The target was the RCK C-terminal domain of the Trk system potassium uptake protein TrkA homolog from Archaeoglobus fulgidus.

Target sequence: MRIETLAEIEGTAVVEVVVRNTRLVGKALKDLPLPKDAIIGAIVRGNECLIPRGDTTIEYEDRLLVFAKWDEIEKIEEIFR

Starting nanobody (VHH), numbered sequentially along the chain: QVQLQESGGGLVQAGGSLRLSCAASGRTDRLYFMGWFRQAPGKEREFVATIDLDSGSTYYTDSVKGRFTISRDNAKNTVYLQMNSLKPDDTAVYYCAAGRYESSIYYKPQIYKYWGQGTQVTVSS

Predicted structure:
């Protein structure tokens, strides 16, 4: 998992996480067990960048760009690991 | 869990040298960065140096470049801070820190989950 920050905004981070949890493969974003304040802003799949919707499904080894609070970063890692 | 233990602090005259060590124990196989922060009385904790444990890439705050060198042992669970040409402004408690994640914000304390208890470095004139 990789951690960045968008604009020096205190308390928030952008995390890049890889989908390795096969139980989540094929689930729509709206059905993922994310913290309520976390948002998936993009999916990098192969050479393409997808701007997802709630019904967009995730695939194995998708790279997700997740906007989250610092205190939620470990939970986000665990979800997709 | 990871525990960090610093050693090597002490009193030294300006222009002198010290070498700090930080030994990590526990689940060290998941560490990405190990590094050093420092805190002088009445000031906020500031970044000093860090090393990417896998690649060996090193990063420094500007005020220590050319004087301080961070390195790691072969097992990648001990890091060293060689501090040369010490100045009174380097006086601080030095904290070892370790983080689990790759990040371009390696200088922010928030990416470091594990911290040592600190070791005092005092540089006299």

All structures and outcomes here were computed from models of the interface, and none was measured.

## Design 1: E102A and S104R

In the binder's CDR3, Glu102 only grazed target Met1, Arg2 and Ile3, while Ser104 brushed target Glu4. With both edits adopted, the target was predicted to be held more tightly, so this became the working design. Ala102 rested against Glu4, Arg104 formed a salt bridge with Glu4 and touched Leu6, and both made backbone hydrogen bonds with Thr5. Removing an acid and adding a base probably helped CDR3 pair with this acidic strand, though neither edit could be credited alone.

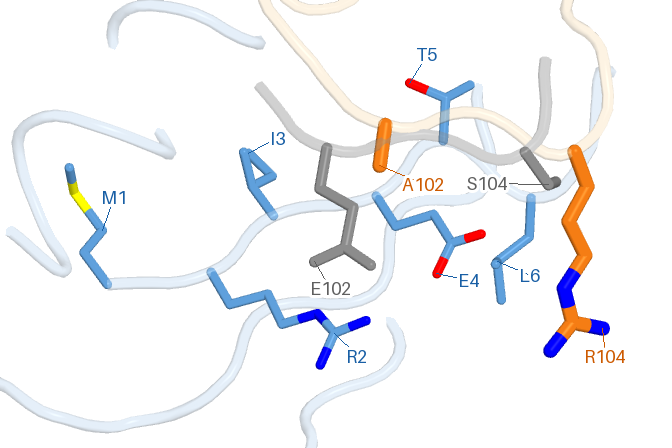
E102A and S104R beside target Met1 through Leu6, with old side chains gray, new ones orange and target residues blue. Here and below, any dashes link polar atoms that lie close in one sampled model; the description keeps to bonds found in a majority of the models.

## Design 2: S103R and I111M

Binder Ser103 hydrogen-bonded to the backbone of target Thr5, and Ile111 leaned on target Trp70. What these edits did to predicted binding was weaken it severely. The complex could not be modelled reliably. Arginine may have been too large so near the strand, but methionine could have shared the blame.

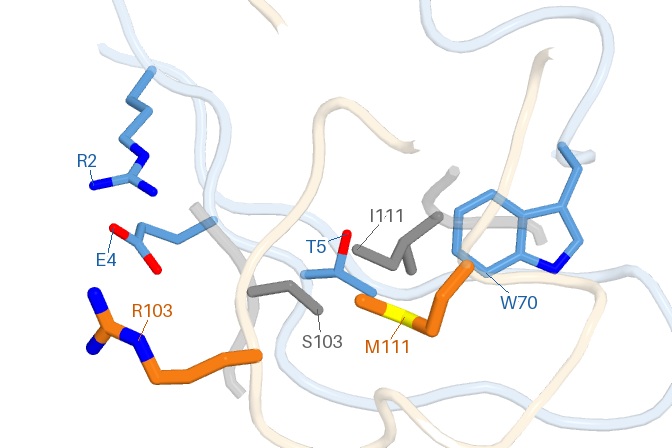
S103R and I111M with target Arg2, Glu4, Thr5 and Trp70.

## Design 3: R104F

Binder Arg104 had its salt bridge to target Glu4, its backbone bond to Thr5 and its contact with Leu6. Relative to the working design, R104F greatly weakened the predicted association. No dependable binding arrangement emerged. A phenyl ring cannot pair with a carboxylate as arginine does, which was plausibly part of the cost.

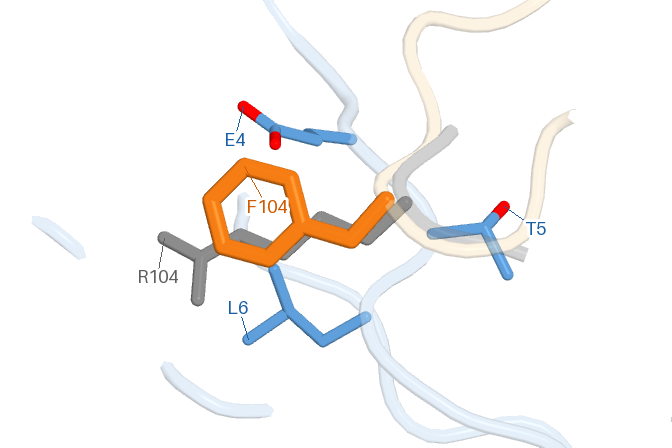
R104F with target Glu4, Thr5 and Leu6.

## Design 4: A102Q and R104H

Binder Ala102 lay against target Glu4, Arg104 paired with its charge, and both bonded to the Thr5 backbone. Honestly, this mutant looked like a big step backward in the predictions. Gln102 kept alanine's contacts, and His104 kept the Thr5 and Leu6 contacts but offered Glu4 only a hydrogen bond. Histidine is mostly neutral, so the lost salt bridge was the likelier cause, although glutamine was not cleared.

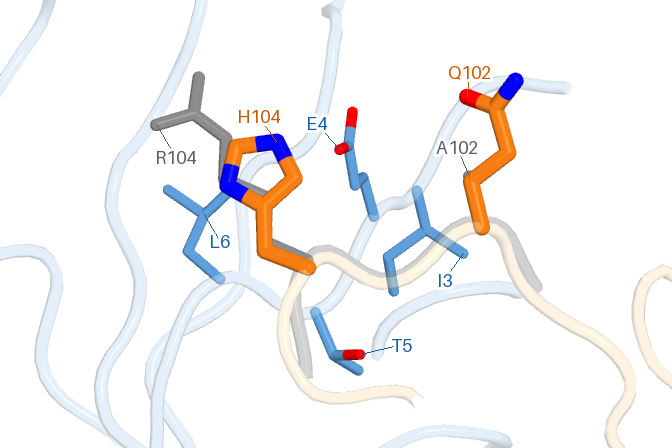
A102Q and R104H along target Ile3 through Leu6.

## Design 5: Q110H

Further along CDR3, binder Gln110 rested on Trp70, in the target's helix. With Q110H in place, the modelled grip on the target was tighter, and the edit joined the working design. His110 both touched and hydrogen-bonded to Trp70 and Glu8. Its compact ring, with two polar nitrogens, apparently suited a spot bordered by an aromatic residue and an acid.

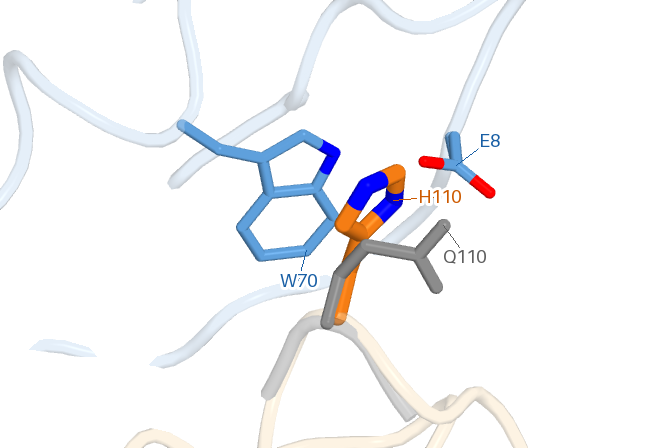
Q110H with target Glu8 and Trp70.

## Design 6: I105L

Binder Ile105 sat against target Leu6, Ala7 and Trp70. The computed effect of I105L was to weaken binding. Leu105 touched Ala7, Glu8 and Trp70 but left Leu6, and binder Tyr101 lost its hydrogen bond to Glu77. Since the two side chains are equally large and similarly greasy, moving the branch point probably nudged the loop out of its fit.

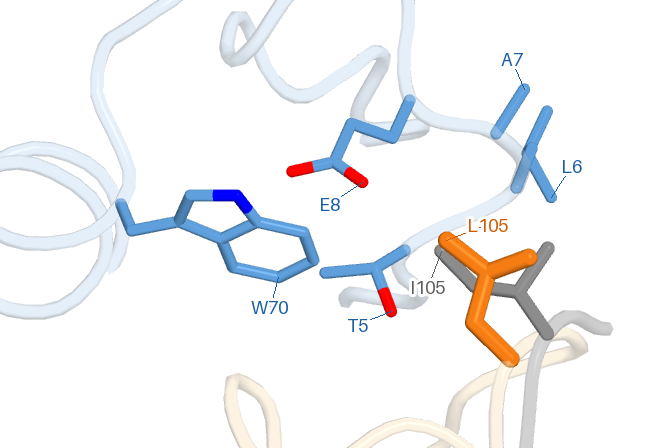
I105L with target Thr5 through Glu8 and Trp70.

## Design 7: I111F

Binder Ile111 had target Trp70 as its partner. Compared with the working design, I111F weakened the modelled association. Phe111 reached Thr5 as well as Trp70, but neighboring His110 lost its hydrogen bond to Trp70. The larger ring likely gained its contact by disturbing a more useful one.

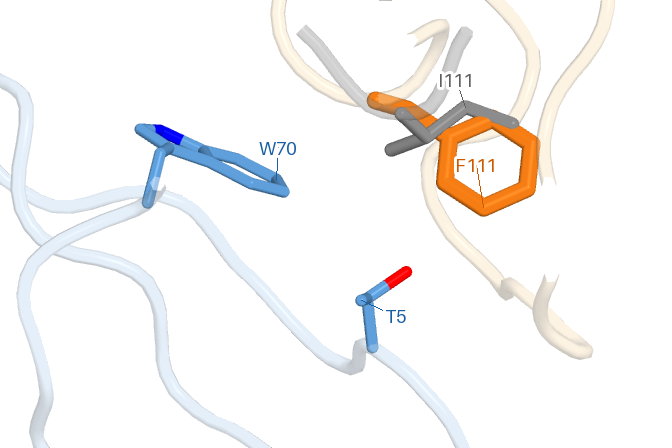
I111F with target Thr5 and Trp70.

## Design 8: S103G and R104T

Binder Ser103 hydrogen-bonded to target Thr5, while Arg104 engaged Glu4, Thr5 and Leu6 and lay near the like-charged Arg63. Frankly, the predictions made this mutant look far worse. Gly103 hardly reached the strand, and Thr104 bonded to the Thr5 and Leu6 backbone without a salt bridge.

Binder Tyr32 now touched target Arg2, and Asp52 and Asp54 formed salt bridges with it. However, binder Tyr101, Ala102 and Ile105 lost packing against Glu77, Glu4 and Leu6, respectively. The nanobody seemed to have shifted, with the new contacts failing to repay the looser CDR3.

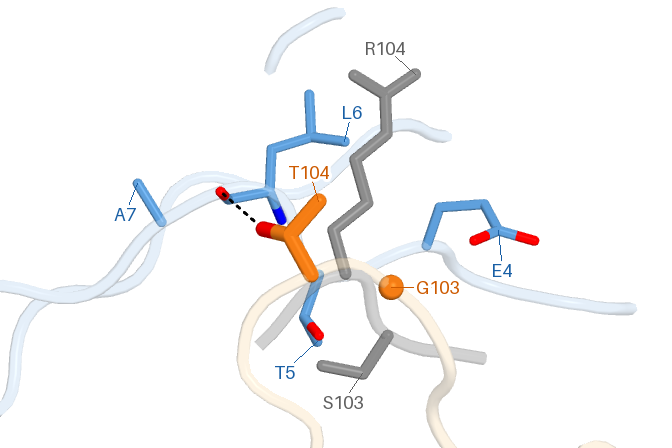
S103G and R104T along target Glu4 through Ala7.

## Design 9: S103F

Binder Ser103 was again the small hydroxyl residue bonded to target Thr5. With S103F, the target was expected to be held much more weakly. The model gave no trustworthy placement. Phenylalanine removed the hydroxyl and added bulk, and together with the arginine and glycine variants, it suggested that this position needed to be both small and polar.

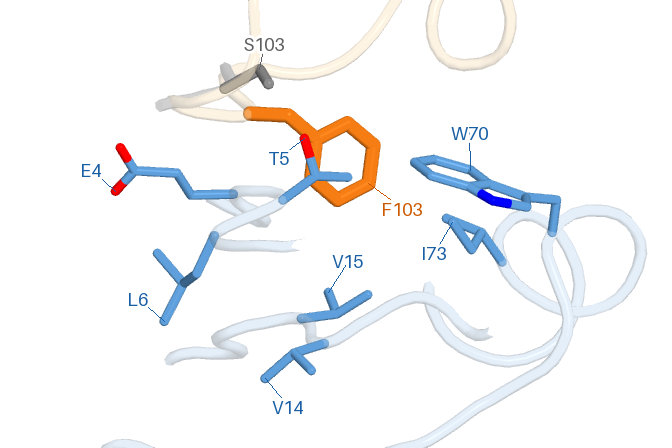
S103F laid onto the earlier design's pose, among target residues including Thr5, Val14, Val15, Trp70 and Ile73.

## Design 10: I111V

Binder Ile111 still lay against target Trp70, next to His110. What I111V did to predicted binding was strengthen it, and it was carried into the working design. Val111 kept the same partner, so the contacts did not explain the gain. Given the phenylalanine result, a smaller side chain may simply have fitted more easily.

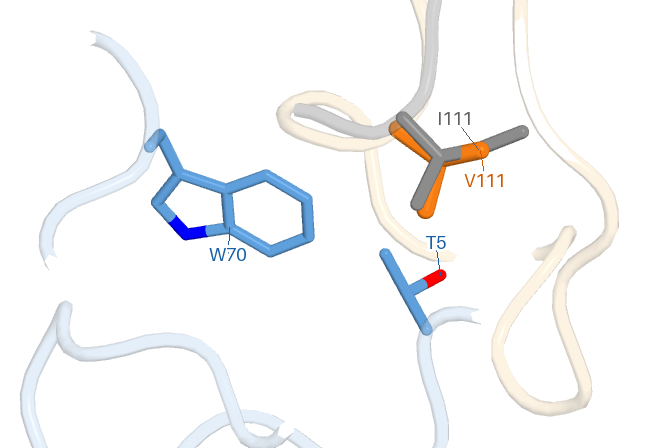
I111V with target Thr5 and Trp70.

## Design 11: Y101K

Binder Tyr101 covered target Ile3, Ile73 and Glu77 and hydrogen-bonded to Glu77. Relative to the working design, Y101K sharply weakened the computed association. No reliable complex was obtained. Despite the nearby acids, a flexible charged chain was presumably a poor substitute for a ring covering two isoleucines.

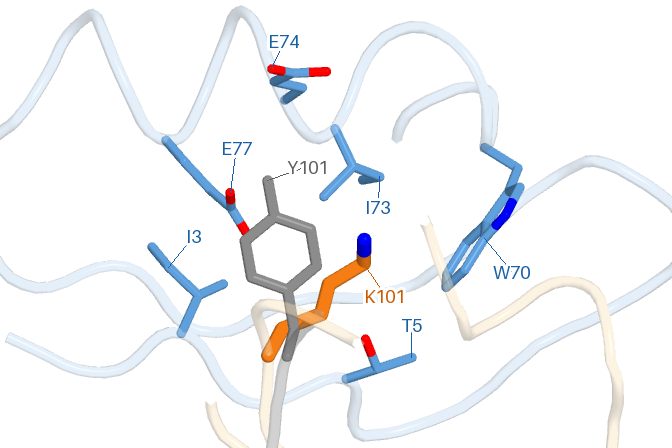
Y101K with target residues including Ile3, Ile73, Glu74 and Glu77.

## Design 12: H110Y

Binder His110 touched and hydrogen-bonded to target Glu8 and Trp70. Honestly, the H110Y mutant looked like a major setback in the model. Tyr110 touched both residues but hydrogen-bonded to neither, and binder Val111 came away from Trp70. Histidine's size and nitrogen placement probably mattered more than aromatic character.

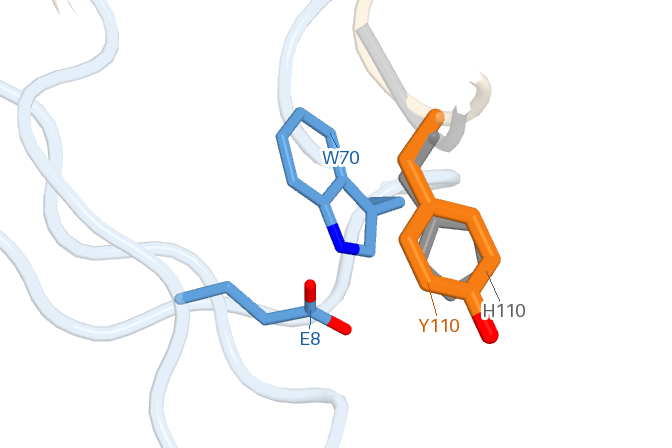
H110Y with target Glu8 and Trp70.

## Design 13: A102S

Binder Ala102 rested against target Glu4 and made a backbone bond with Thr5. With A102S, the target was predicted to be held about equally tightly, so alanine stayed. Ser102 kept those contacts and added a hydrogen bond to Glu4. That bond may have done little more than replace bonds to water.

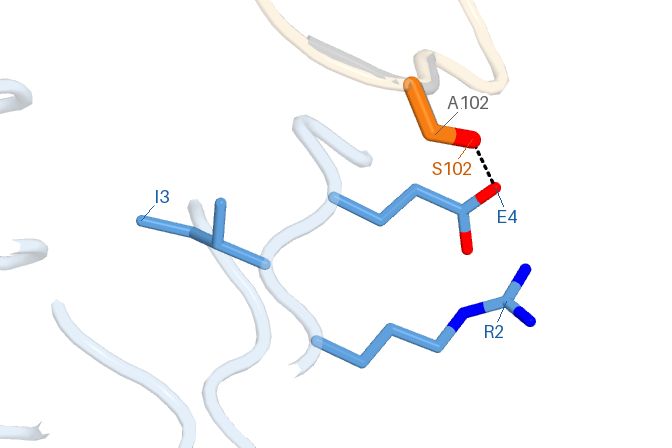
A102S with target Arg2, Ile3 and Glu4.

## Design 14: R104H and H110W

Binder Arg104 supplied the salt bridge to target Glu4, and His110 the hydrogen bonds to Glu8 and Trp70. The pair's effect on predicted binding was to weaken it drastically. The binder could not be placed with confidence. Losing the charge at 104 or enlarging the ring at 110 could each have been responsible.

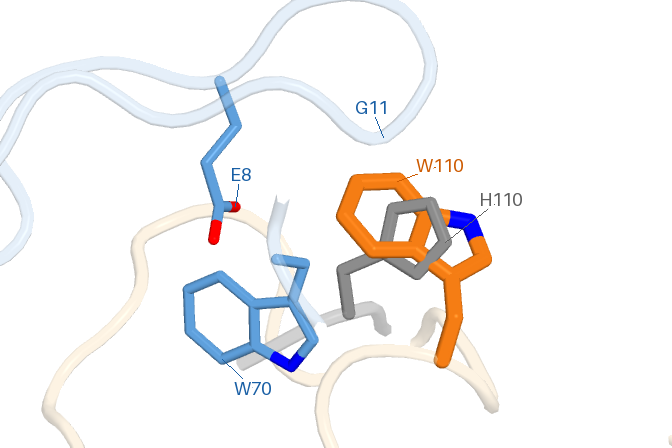
H110W with target Glu8, Gly11 and Trp70.

## Design 15: Y101S

Binder Tyr101 spanned target Ile3 on the strand and Ile73 and Glu77 on the helix. Against the working design, Y101S greatly weakened the expected association. There was no credible bound structure to inspect. Serine retained a hydroxyl, but was probably too short to cover the isoleucines or reach Glu77.

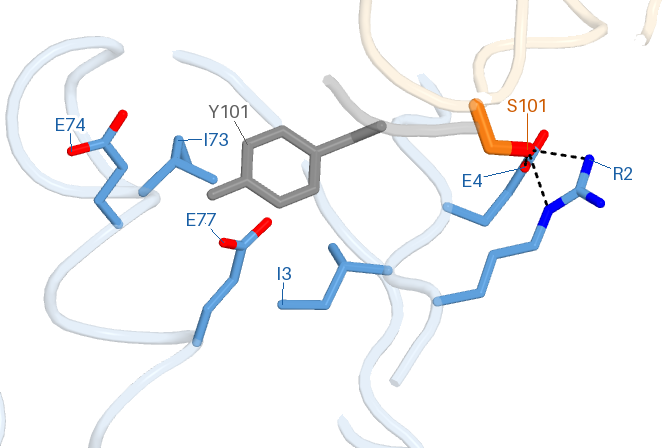
Y101S with target residues including Ile3, Ile73, Glu74 and Glu77.

## Design 16: Y101F and A102P

Binder Tyr101 covered target Ile3 and Ile73 and bonded to Glu77, while Ala102 contacted Glu4 and the Thr5 backbone. Honestly, this mutant looked like a wash in the predictions, and the working design stayed as it was. Phe101 kept the packing and added Glu74, while Pro102 preserved alanine's contacts. The hydrogen bond to Glu77 vanished, as did binder Arg100's salt bridge to it. The ring seemed more important than its hydroxyl, though the edits might have offset each other.

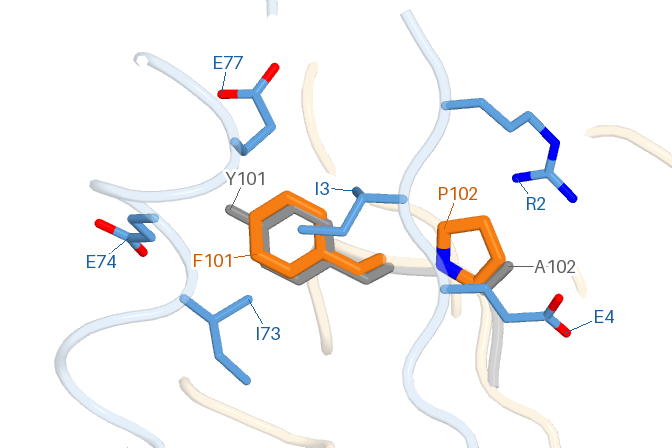
Y101F and A102P with target residues including Ile3, Glu4, Ile73, Glu74 and Glu77.

## Design 17: I105R

Binder Ile105 now nestled against target Leu6, Ala7, Glu8 and Trp70. With I105R, the predicted hold on the target was far weaker. Modelling did not settle on a believable complex. Although Glu8 was close, a long charged side chain probably did not suit this largely nonpolar spot, where even leucine had fared worse.

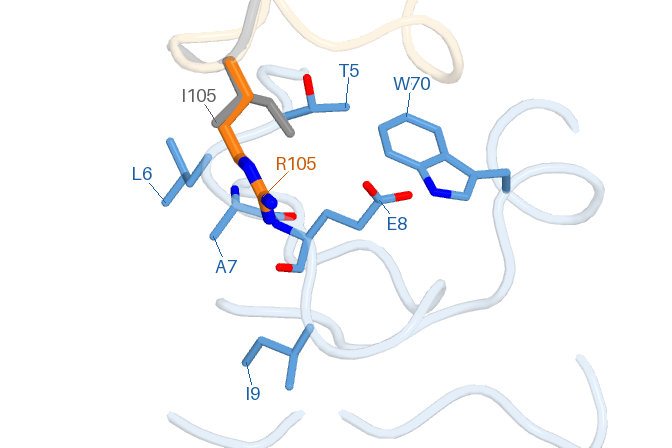
I105R laid onto the earlier design's pose, with target Thr5 through Ile9 and Trp70.

## Design 18: Y101N

Binder Tyr101 combined contact with target Ile3, Ile73 and Glu77 with a hydrogen bond to Glu77. What Y101N did to computed binding was weaken it, though less severely than lysine or serine. Asn101 kept the hydrogen bond and the Ile3 contact but no longer lay against Ile73 or Glu77. This again suggested that the ring's coverage was the more valuable part.

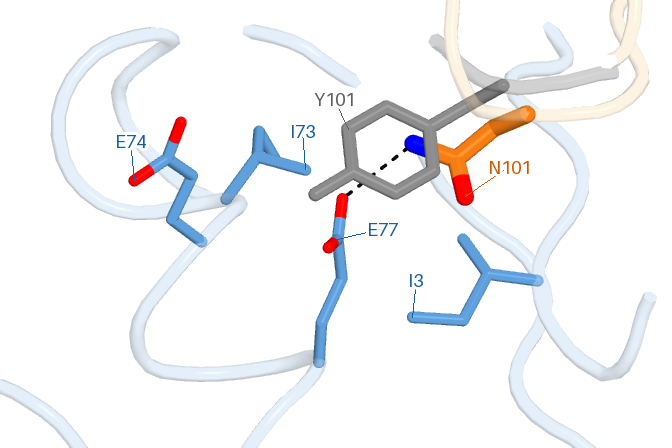
Y101N with target Ile3, Ile73, Glu74 and Glu77.

## What this target wants

The best overall was design 10, carrying E102A, S104R, Q110H and I111V. It was predicted to bind far better than the starting nanobody, with a confidently modelled interface.

Final sequence: QVQLQESGGGLVQAGGSLRLSCAASGRTDRLYFMGWFRQAPGKEREFVATIDLDSGSTYYTDSVKGRFTISRDNAKNTVYLQMNSLKPDDTAVYYCAAGRYASRIYYKPHVYKYWGQGTQVTVSS

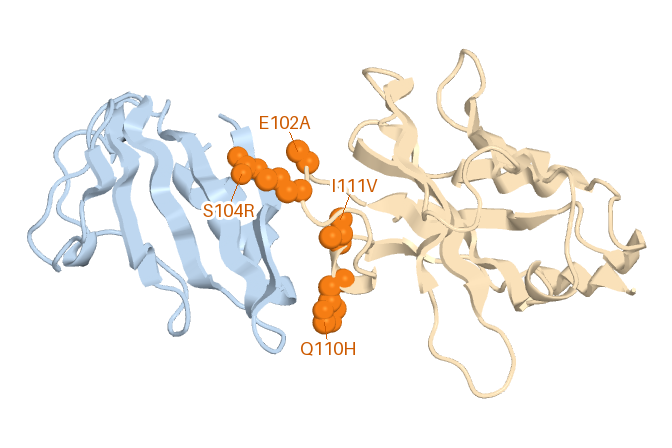
The whole final complex, with the target pale blue, the binder pale orange and side chains that differ from the start as orange spheres.

The predictions favored a CDR3 that paired its backbone with target Thr5 while covering the adjacent helix. Along the strand, they favored a small uncharged residue at binder 102, serine at 103 to bond with Thr5, and arginine at 104 to pair with Glu4, despite nearby Arg63. Binder 101 did best with an aromatic ring over Ile3 and Ile73.

Around target Trp70, the models preferred isoleucine at binder 105, histidine at 110 to bond with both Glu8 and Trp70, and a compact valine at 111. Binder Arg100 formed salt bridges with Glu74 and Glu77, and Lys113 with Glu74, although neither position was varied.

The predictions argued against positive charge at 101 or 105, small polar residues at 101, bulk at 103, 110 or 111, and giving up Arg104. Extra contacts did not pay when they came at the expense of those CDR3 already made.